The target was a phage tail assembly protein from Pseudomonadota, or possibly one domain of it.

Target sequence: MFKVVAVPKFTRPVQVLVPTDGGHIEQSFKATFIVEDVEKLSEIQDEGGQKAVLQRVVCHMDDLVGDDDQALPYSDTLRDQLIGIPYVRIALFQTYLTAVTKAKTGN

Its binding site was a largely helical surface with strand residues at one edge, and the binder was a minibinder of 65 residues.

Starting binder sequence: SEDEKRVKALFNEFLEKFQDAKNYEQAKRIFEEAEKVPVTDETKYYKILARLLFENHLQKVALYN

Predicted starting complex, target first:
Amino acid sequence: MFKVVAVPKFTRPVQVLVPTDGGHIEQSFKATFIVEDVEKLSEIQDEGGQKAVLQRVVCHMDDLVGDDDQALPYSDTLRDQLIGIPYVRIALFQTYLTAVTKAKTGN
Amino acid sequence: SEDEKRVKALFNEFLEKFQDAKNYEQAKRIFEEAEKVPVTDETKYYKILARLLFENHLQKVALYN
């Protein structure tokens, strides 16, 4: 018997401010994040930027749809494509760090 | 420690400001004050988190301004 130890994870809604003609719209999806040490996150960011951090900690995404409103299943390739979109990357990063920060600063 | 209390208070104020790109100058000042606090086992995580969030804030300002 081989015992697989689960990595600590949490799921959060991610609110994204999407640029449109003449303004912005708010959209959301859900992302599942791996809990990671803050010093490790700093090392990863120093070496590979925000993209490398998100590739490390984002292990699932949900409530994604394509241009035709058809559901898009998660893949690491889709995650990496979305991380390449600045307003998605910024929202993912803020959501993750805010959640990690509240755990650290919570009373 | 007094340094931990200082950096925690600065970081909490920073969290209130970094959500809105129009608060860039205020968020920057708060971040710079946090950077002046010495690095210790008690302060280092707050200082790291502030830097990572401030760098994300810079991206947000660039995108939406």

At the start, binder helix 3 ran from target V38 and E39, past target L97, F93 and I90, to target L17 and H24. Binder helix 1 lay beside target Q94, T101 and T105. All structures and binding outcomes here were computed, not measured. Each design was made from the incumbent, the best variant up to that point, and compared with it. Mutations always refer to the binder.

## Design 1: K8T/L63Q

The binder bearing K8T/L63Q was predicted to engage the target about as tightly as the incumbent, so the starting sequence stayed. Position 8, in helix 1, had no lasting target contact with either side chain. In helix 3, Q63 still rested against target Y87 and I90 but no longer reached P86, which suggested that this position could accept a polar residue.

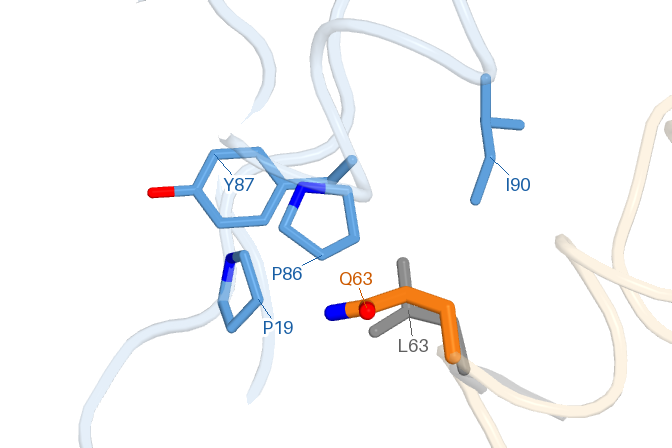
L63Q near target P19, P86, Y87 and I90, with the old side chain in gray, the new one in orange and target residues in blue. These views use one predicted model apiece and draw its polar contacts as dashes; the text counts only contacts that most of the models share.

## Design 2: Q59L

The predicted outcome of Q59L for target engagement was essentially no change, and it was not kept. Binder Q59 had hydrogen-bonded to target R89 and lain against target I90. Leucine retained only the I90 contact. The hydrogen bond may have been worth little, or a more hydrophobic contact may have offset its loss.

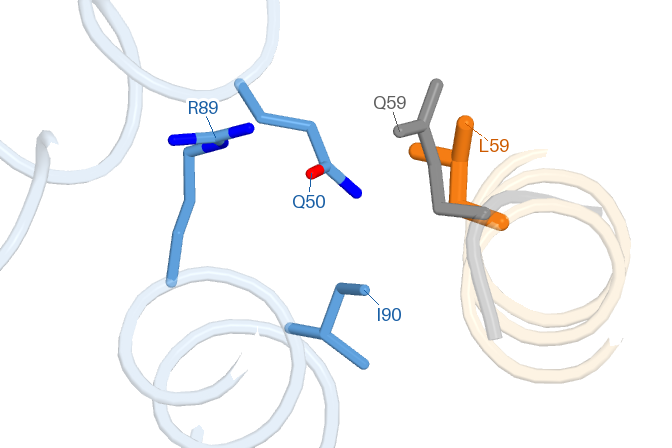
Q59L with target Q50, R89 and I90.

## Design 3: L15F/L63F

It seemed that L15F/L63F left predicted affinity about where it was, and the incumbent stood. In helix 1, position 15 exchanged target T101 for T98. Binder F63 kept target P86 and Y87, gave up I90 and reached P19. The larger rings moved the contacts without an evident net benefit.

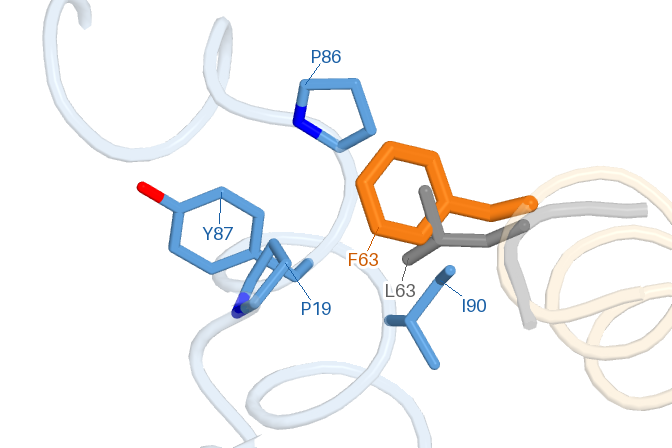
L63F beside target P19, P86, Y87 and I90.

## Design 4: Y45E/L52M

Modeled here was Y45E/L52M, which appeared to leave binding largely unaffected and was not adopted. Binder Y45 had touched target V38, E39 and K104. Glutamate stayed against V38 and formed a salt bridge with K104, but it also sat near the target's acidic D37 and E39, so attraction and repulsion may have cancelled. Binder M52 added target L41 and F93 to leucine's contacts with Q45 and L97. Binder R51 lost its hydrogen bond to target S42.

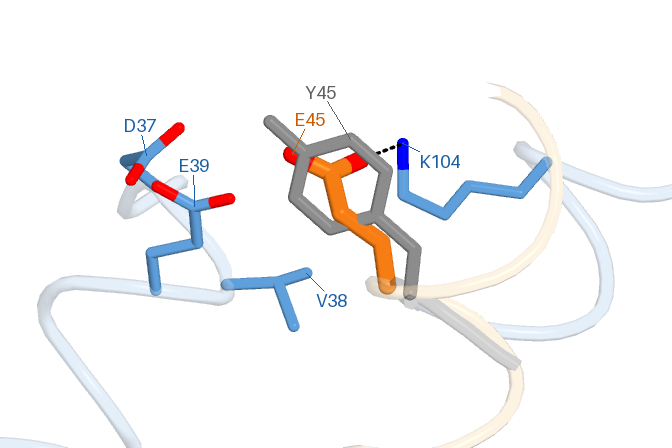
Y45E among target D37, V38, E39 and K104.

## Design 5: L15V

L15V, in the binder's first helix, strengthened predicted binding and became the incumbent. The side chain's contact moved from target T101 to T98. Binder L53 came against target Q94, while binder R51 lost its salt bridge with target D46. Phenylalanine had also reached T98 without a gain in design 3, so valine's smaller size may have mattered more, perhaps by letting the helices settle differently.

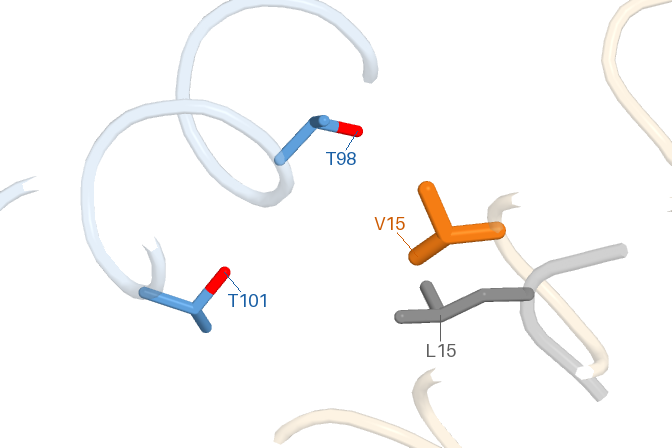
L15V with target T98 and T101.

## Design 6: Y64I

In this binder, Y64I reduced predicted binding and was dropped. Near the end of helix 3, Y64 had lain against target L17 and hydrogen-bonded to its backbone. Isoleucine, shorter and without a hydroxyl, made no persistent contact. The tyrosine probably tied this end of the binder to the target's strand.

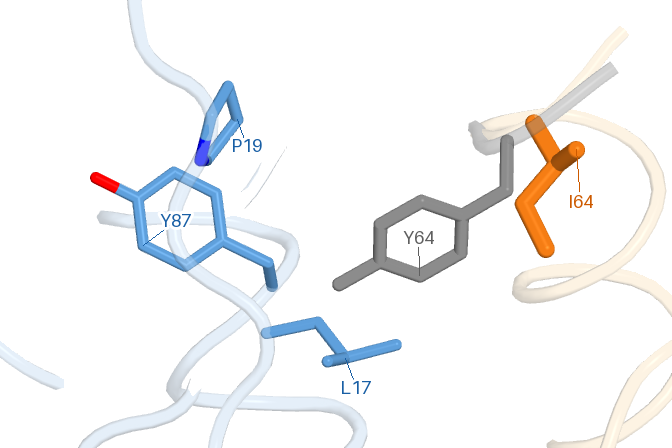
Y64I near target L17, P19 and Y87.

## Design 7: Q19Y/L52T

The binder bearing Q19Y/L52T was predicted to engage the target less tightly than the incumbent, which stayed. Position 19 traded a hydrogen bond to target Q94 for one to T98, with the ring against T98 and T101. Binder T52 kept target F93 and L97 but lost Q45, which also lost its hydrogen bond from binder E55. New contacts elsewhere with target K104 and T105 did not compensate. A small polar residue may have underfilled the leucine's space, although neither mutation was tested alone.

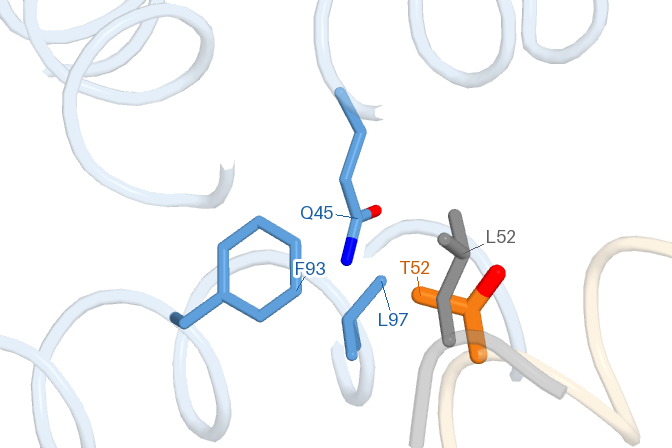
L52T facing target Q45, F93 and L97.

## Design 8: L53K/K60R

The computed outcome of L53K/K60R was a loss of binding, and the pair was discarded. Binder L53 had rested on target Q94 and L97, whereas lysine hydrogen-bonded to Q94 and stayed beside L97. Binder R60 kept target I90 but lacked the bond to Q94 that K60 had made, and binder Q19 lost its own. A charge beside a hydrophobic residue, or the disturbed bonding around target Q94, could have been responsible.

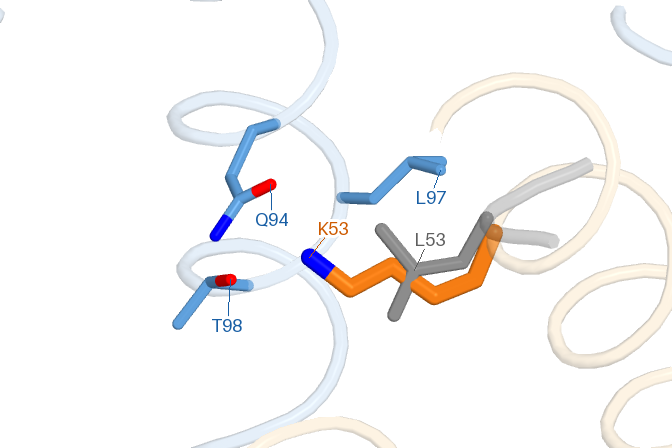
L53K with target Q94, L97 and T98.

## Design 9: Y45K/N56Q

Y45K/N56Q seemed to leave predicted affinity lower and was not carried forward. Binder K45 gave up tyrosine's packing with target V38 and K104 and placed a positive charge near the latter. Binder Q56 preserved asparagine's hydrogen bonds to target Q50 and the I90 backbone and added one to Q94, while its packing shifted from I90 toward L97. Binder Q19 and Q59 lost bonds to target Q94 and Q50, respectively. Either repulsion or the longer amide might explain the result.

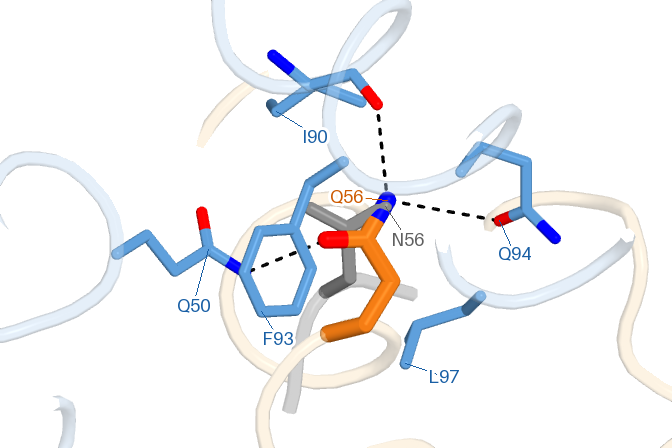
N56Q among target Q50, I90, F93, Q94 and L97.

## Design 10: E4L/N56I

This design modeled E4L/N56I, which appeared to impair binding and was set aside. Position 4 had no stable target contact before or after. Binder I56 touched target F93 and Q94, but its side chain could not hydrogen-bond to Q50 or the I90 backbone. Binder Q59 also lost its bond to target R89. The missing polar contacts made N56I the likelier cause, though it was not isolated.

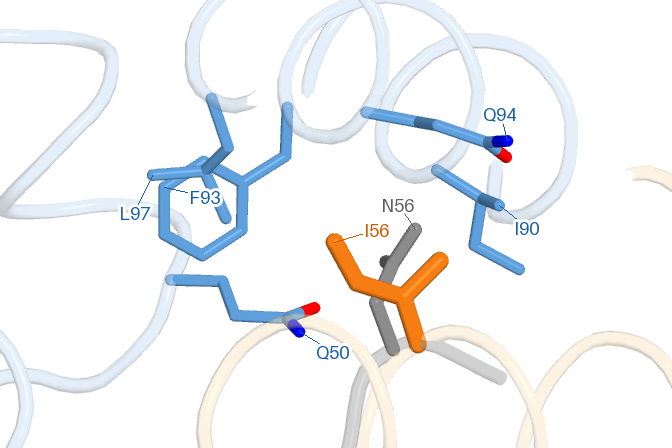
N56I with target Q50, I90, F93, Q94 and L97.

## Design 11: L63Y

L63Y, near the binder's C terminus, left predicted binding much as it was and was not kept. Tyrosine retained target Y87 and exchanged I90 for P19 and P86, closely resembling the earlier phenylalanine. Binder L53 gained contact with target T98, and binder Q59 lost its bond to target Q50. Aromatic rings often sit well against prolines, but no advantage emerged here.

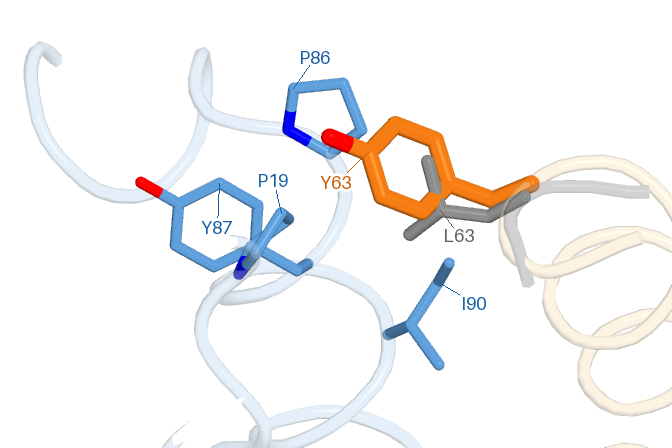
L63Y beside target P19, P86, Y87 and I90.

## Design 12: L49F/N56F

In this binder, L49F/N56F greatly reduced predicted binding, and the incumbent remained. Binder F49 added target V100 and K104 to leucine's contacts with V38 and T101. Binder F56 spread over target I90, F93, Q94 and L97 but forfeited asparagine's hydrogen bonds. Between them, binder L52 and L53 lost contact with target L97 and Q94, respectively. Crowding may have compounded the loss of polar contacts, but each mutation's share was unresolved.

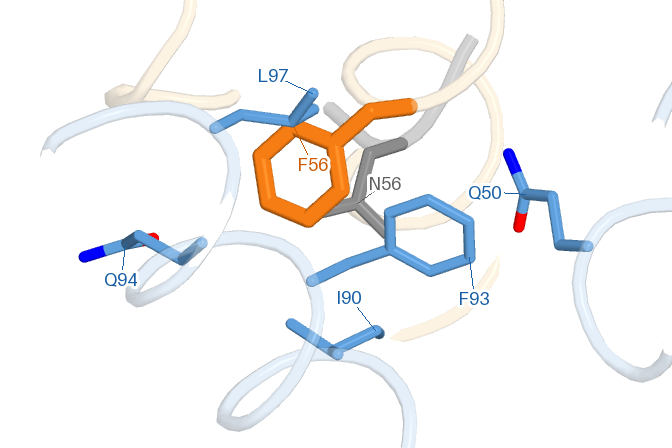
N56F against target Q50, I90, F93, Q94 and L97.

## Design 13: Y45D

The binder bearing Y45D was predicted to engage the target more tightly than the incumbent, so Y45D was carried forward with L15V. Tyrosine had touched target V38 and K104, while aspartate touched only V38. Binder L63 also lost contact with target I90. These contacts did not explain the gain.

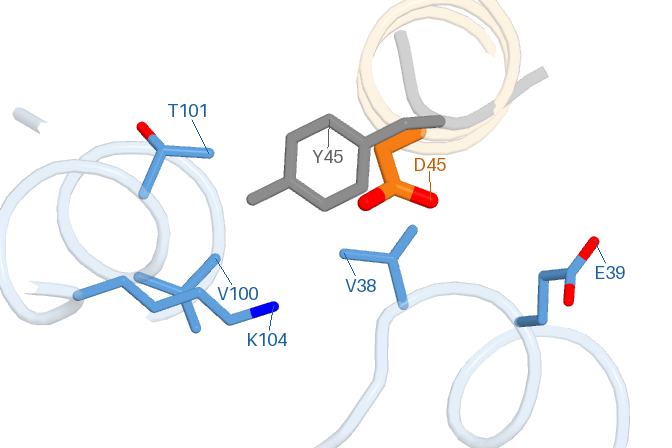
Y45D near target V38, E39, V100, T101 and K104.

## Design 14: F11L/F18T

The predicted outcome of F11L/F18T was a large improvement in binding, and both mutations joined the incumbent. Binder F11 and F18 had only grazed target L97 and Q94, respectively. Now L11 sat against target T101, and T18 hydrogen-bonded to target Q94 as binder Q19 let go of it. Binder K8 and N12 both reached target T105, N12 with a hydrogen bond. Removing the bulky rings may have seated helix 1 better, outweighing packing lost at binder Y46 and L53.

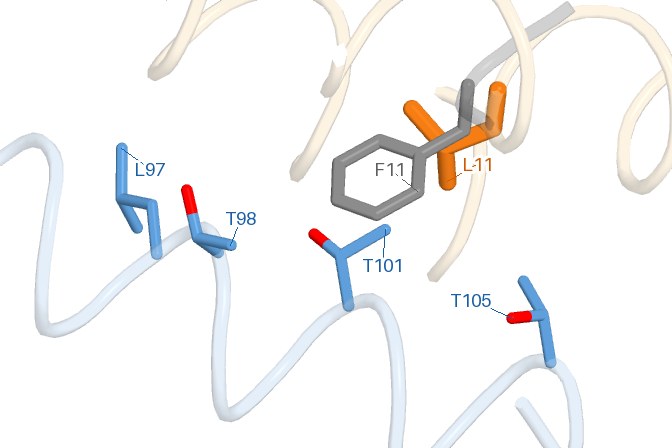
F11L with target L97, T98, T101 and T105.

## Design 15: L11F

The reversion L11F seemed to leave predicted affinity lower, so leucine stayed. Phenylalanine still touched target T101, but binder K8 and N12 lost their hold on target T105. This isolated a benefit of L11, probably that it let its neighbors approach the target. It did not establish what binder T18 contributed.

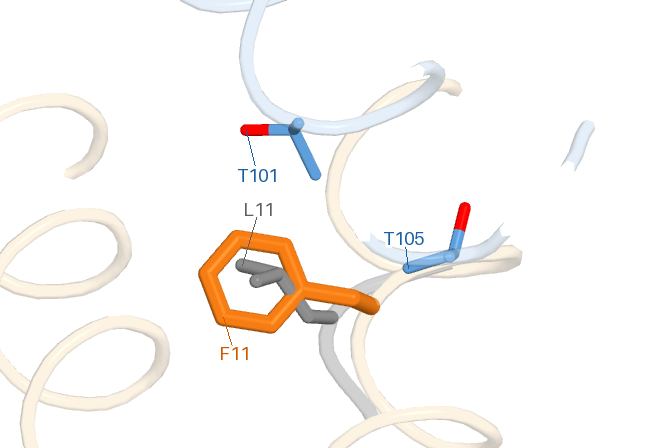
L11F beside target T101 and T105.

## Design 16: D45N

The mutation modeled was D45N, and it appeared to leave binding about the same, so aspartate was retained. In this incumbent, binder D45 touched target V38 and formed a salt bridge with target K104, while lying near the like charge of E39. Asparagine kept only the V38 contact. A short polar side chain therefore seemed to matter more than a negative charge.

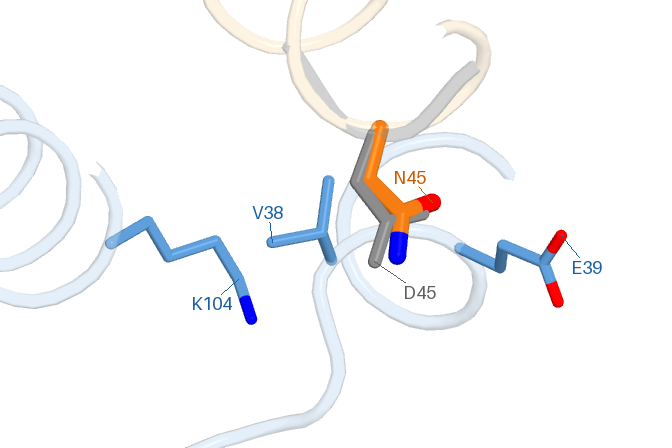
D45N with target V38, E39 and K104.

## Design 17: N12Q/L63I

N12Q/L63I, in binder helices 1 and 3, left predicted binding essentially as it was and was not adopted. Binder N12 had hydrogen-bonded to target T105 and N107, whereas glutamine bonded to the T105 backbone and remained against that residue. Position 63 moved from target Y87 to P86, and binder L11 gained target T105. These conservative changes apparently swapped contacts of similar value.

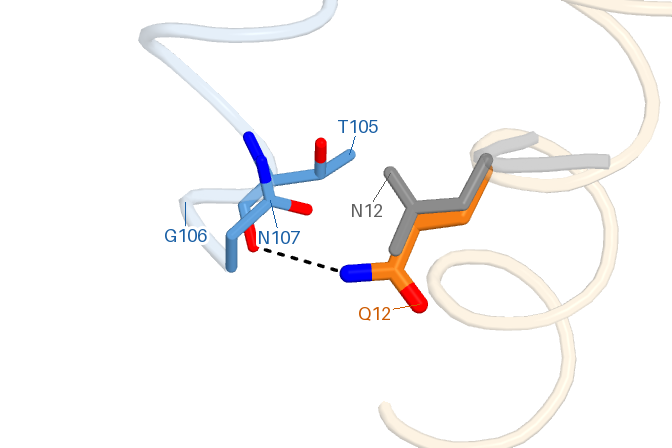
N12Q near target T105, G106 and N107.

## The resulting binder

The best overall was design 14, which carried F11L/L15V/F18T/Y45D relative to the start. Its predicted binding was far better than the starting binder's, and its interface was modeled with confidence.

Final binder sequence: SEDEKRVKALLNEFVEKTQDAKNYEQAKRIFEEAEKVPVTDETKDYKILARLLFENHLQKVALYN

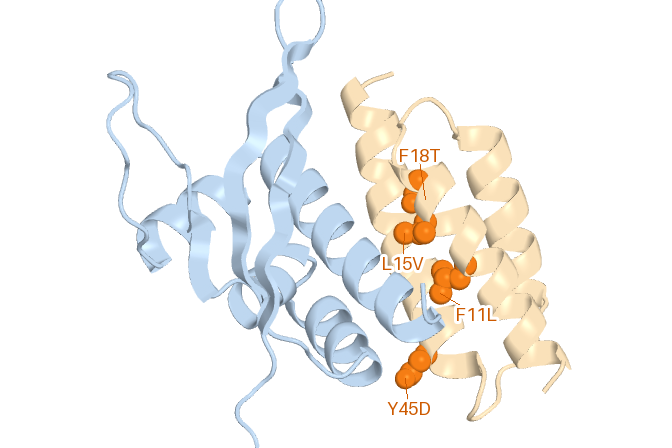
The whole final complex, with the target in pale blue, the binder in pale orange and the side chains of F11L/L15V/F18T/Y45D as orange spheres.

## What the predictions favored

Binder helix 3 carried most of the interface. Its aliphatic I48, L49, L52 and L53 covered target V38, L97 and V100, while binder K44, E55 and K60 made polar contacts with target E39, Q45 and Q94. The predictions favored asparagine at binder position 56, bonded to target Q50 and the I90 backbone. Every design replacing it fared worse, although each carried a second mutation. They also favored tyrosine over isoleucine at position 64, reaching the target L17 backbone, and a short polar residue, aspartate or asparagine, at 45.

On binder helix 1, the predictions favored compact side chains along the target surface from Q94 to T105: leucine at 11, valine at 15 and, less certainly, threonine at 18. Binder position 63 tolerated varied side chains, and 59 accepted leucine. Beyond phenylalanine at 11 and isoleucine at 64, the binder choices to avoid were seen only in paired mutations: lysine at 45 or 53, tyrosine at 19 with threonine at 52, and especially phenylalanines at 49 and 56 together.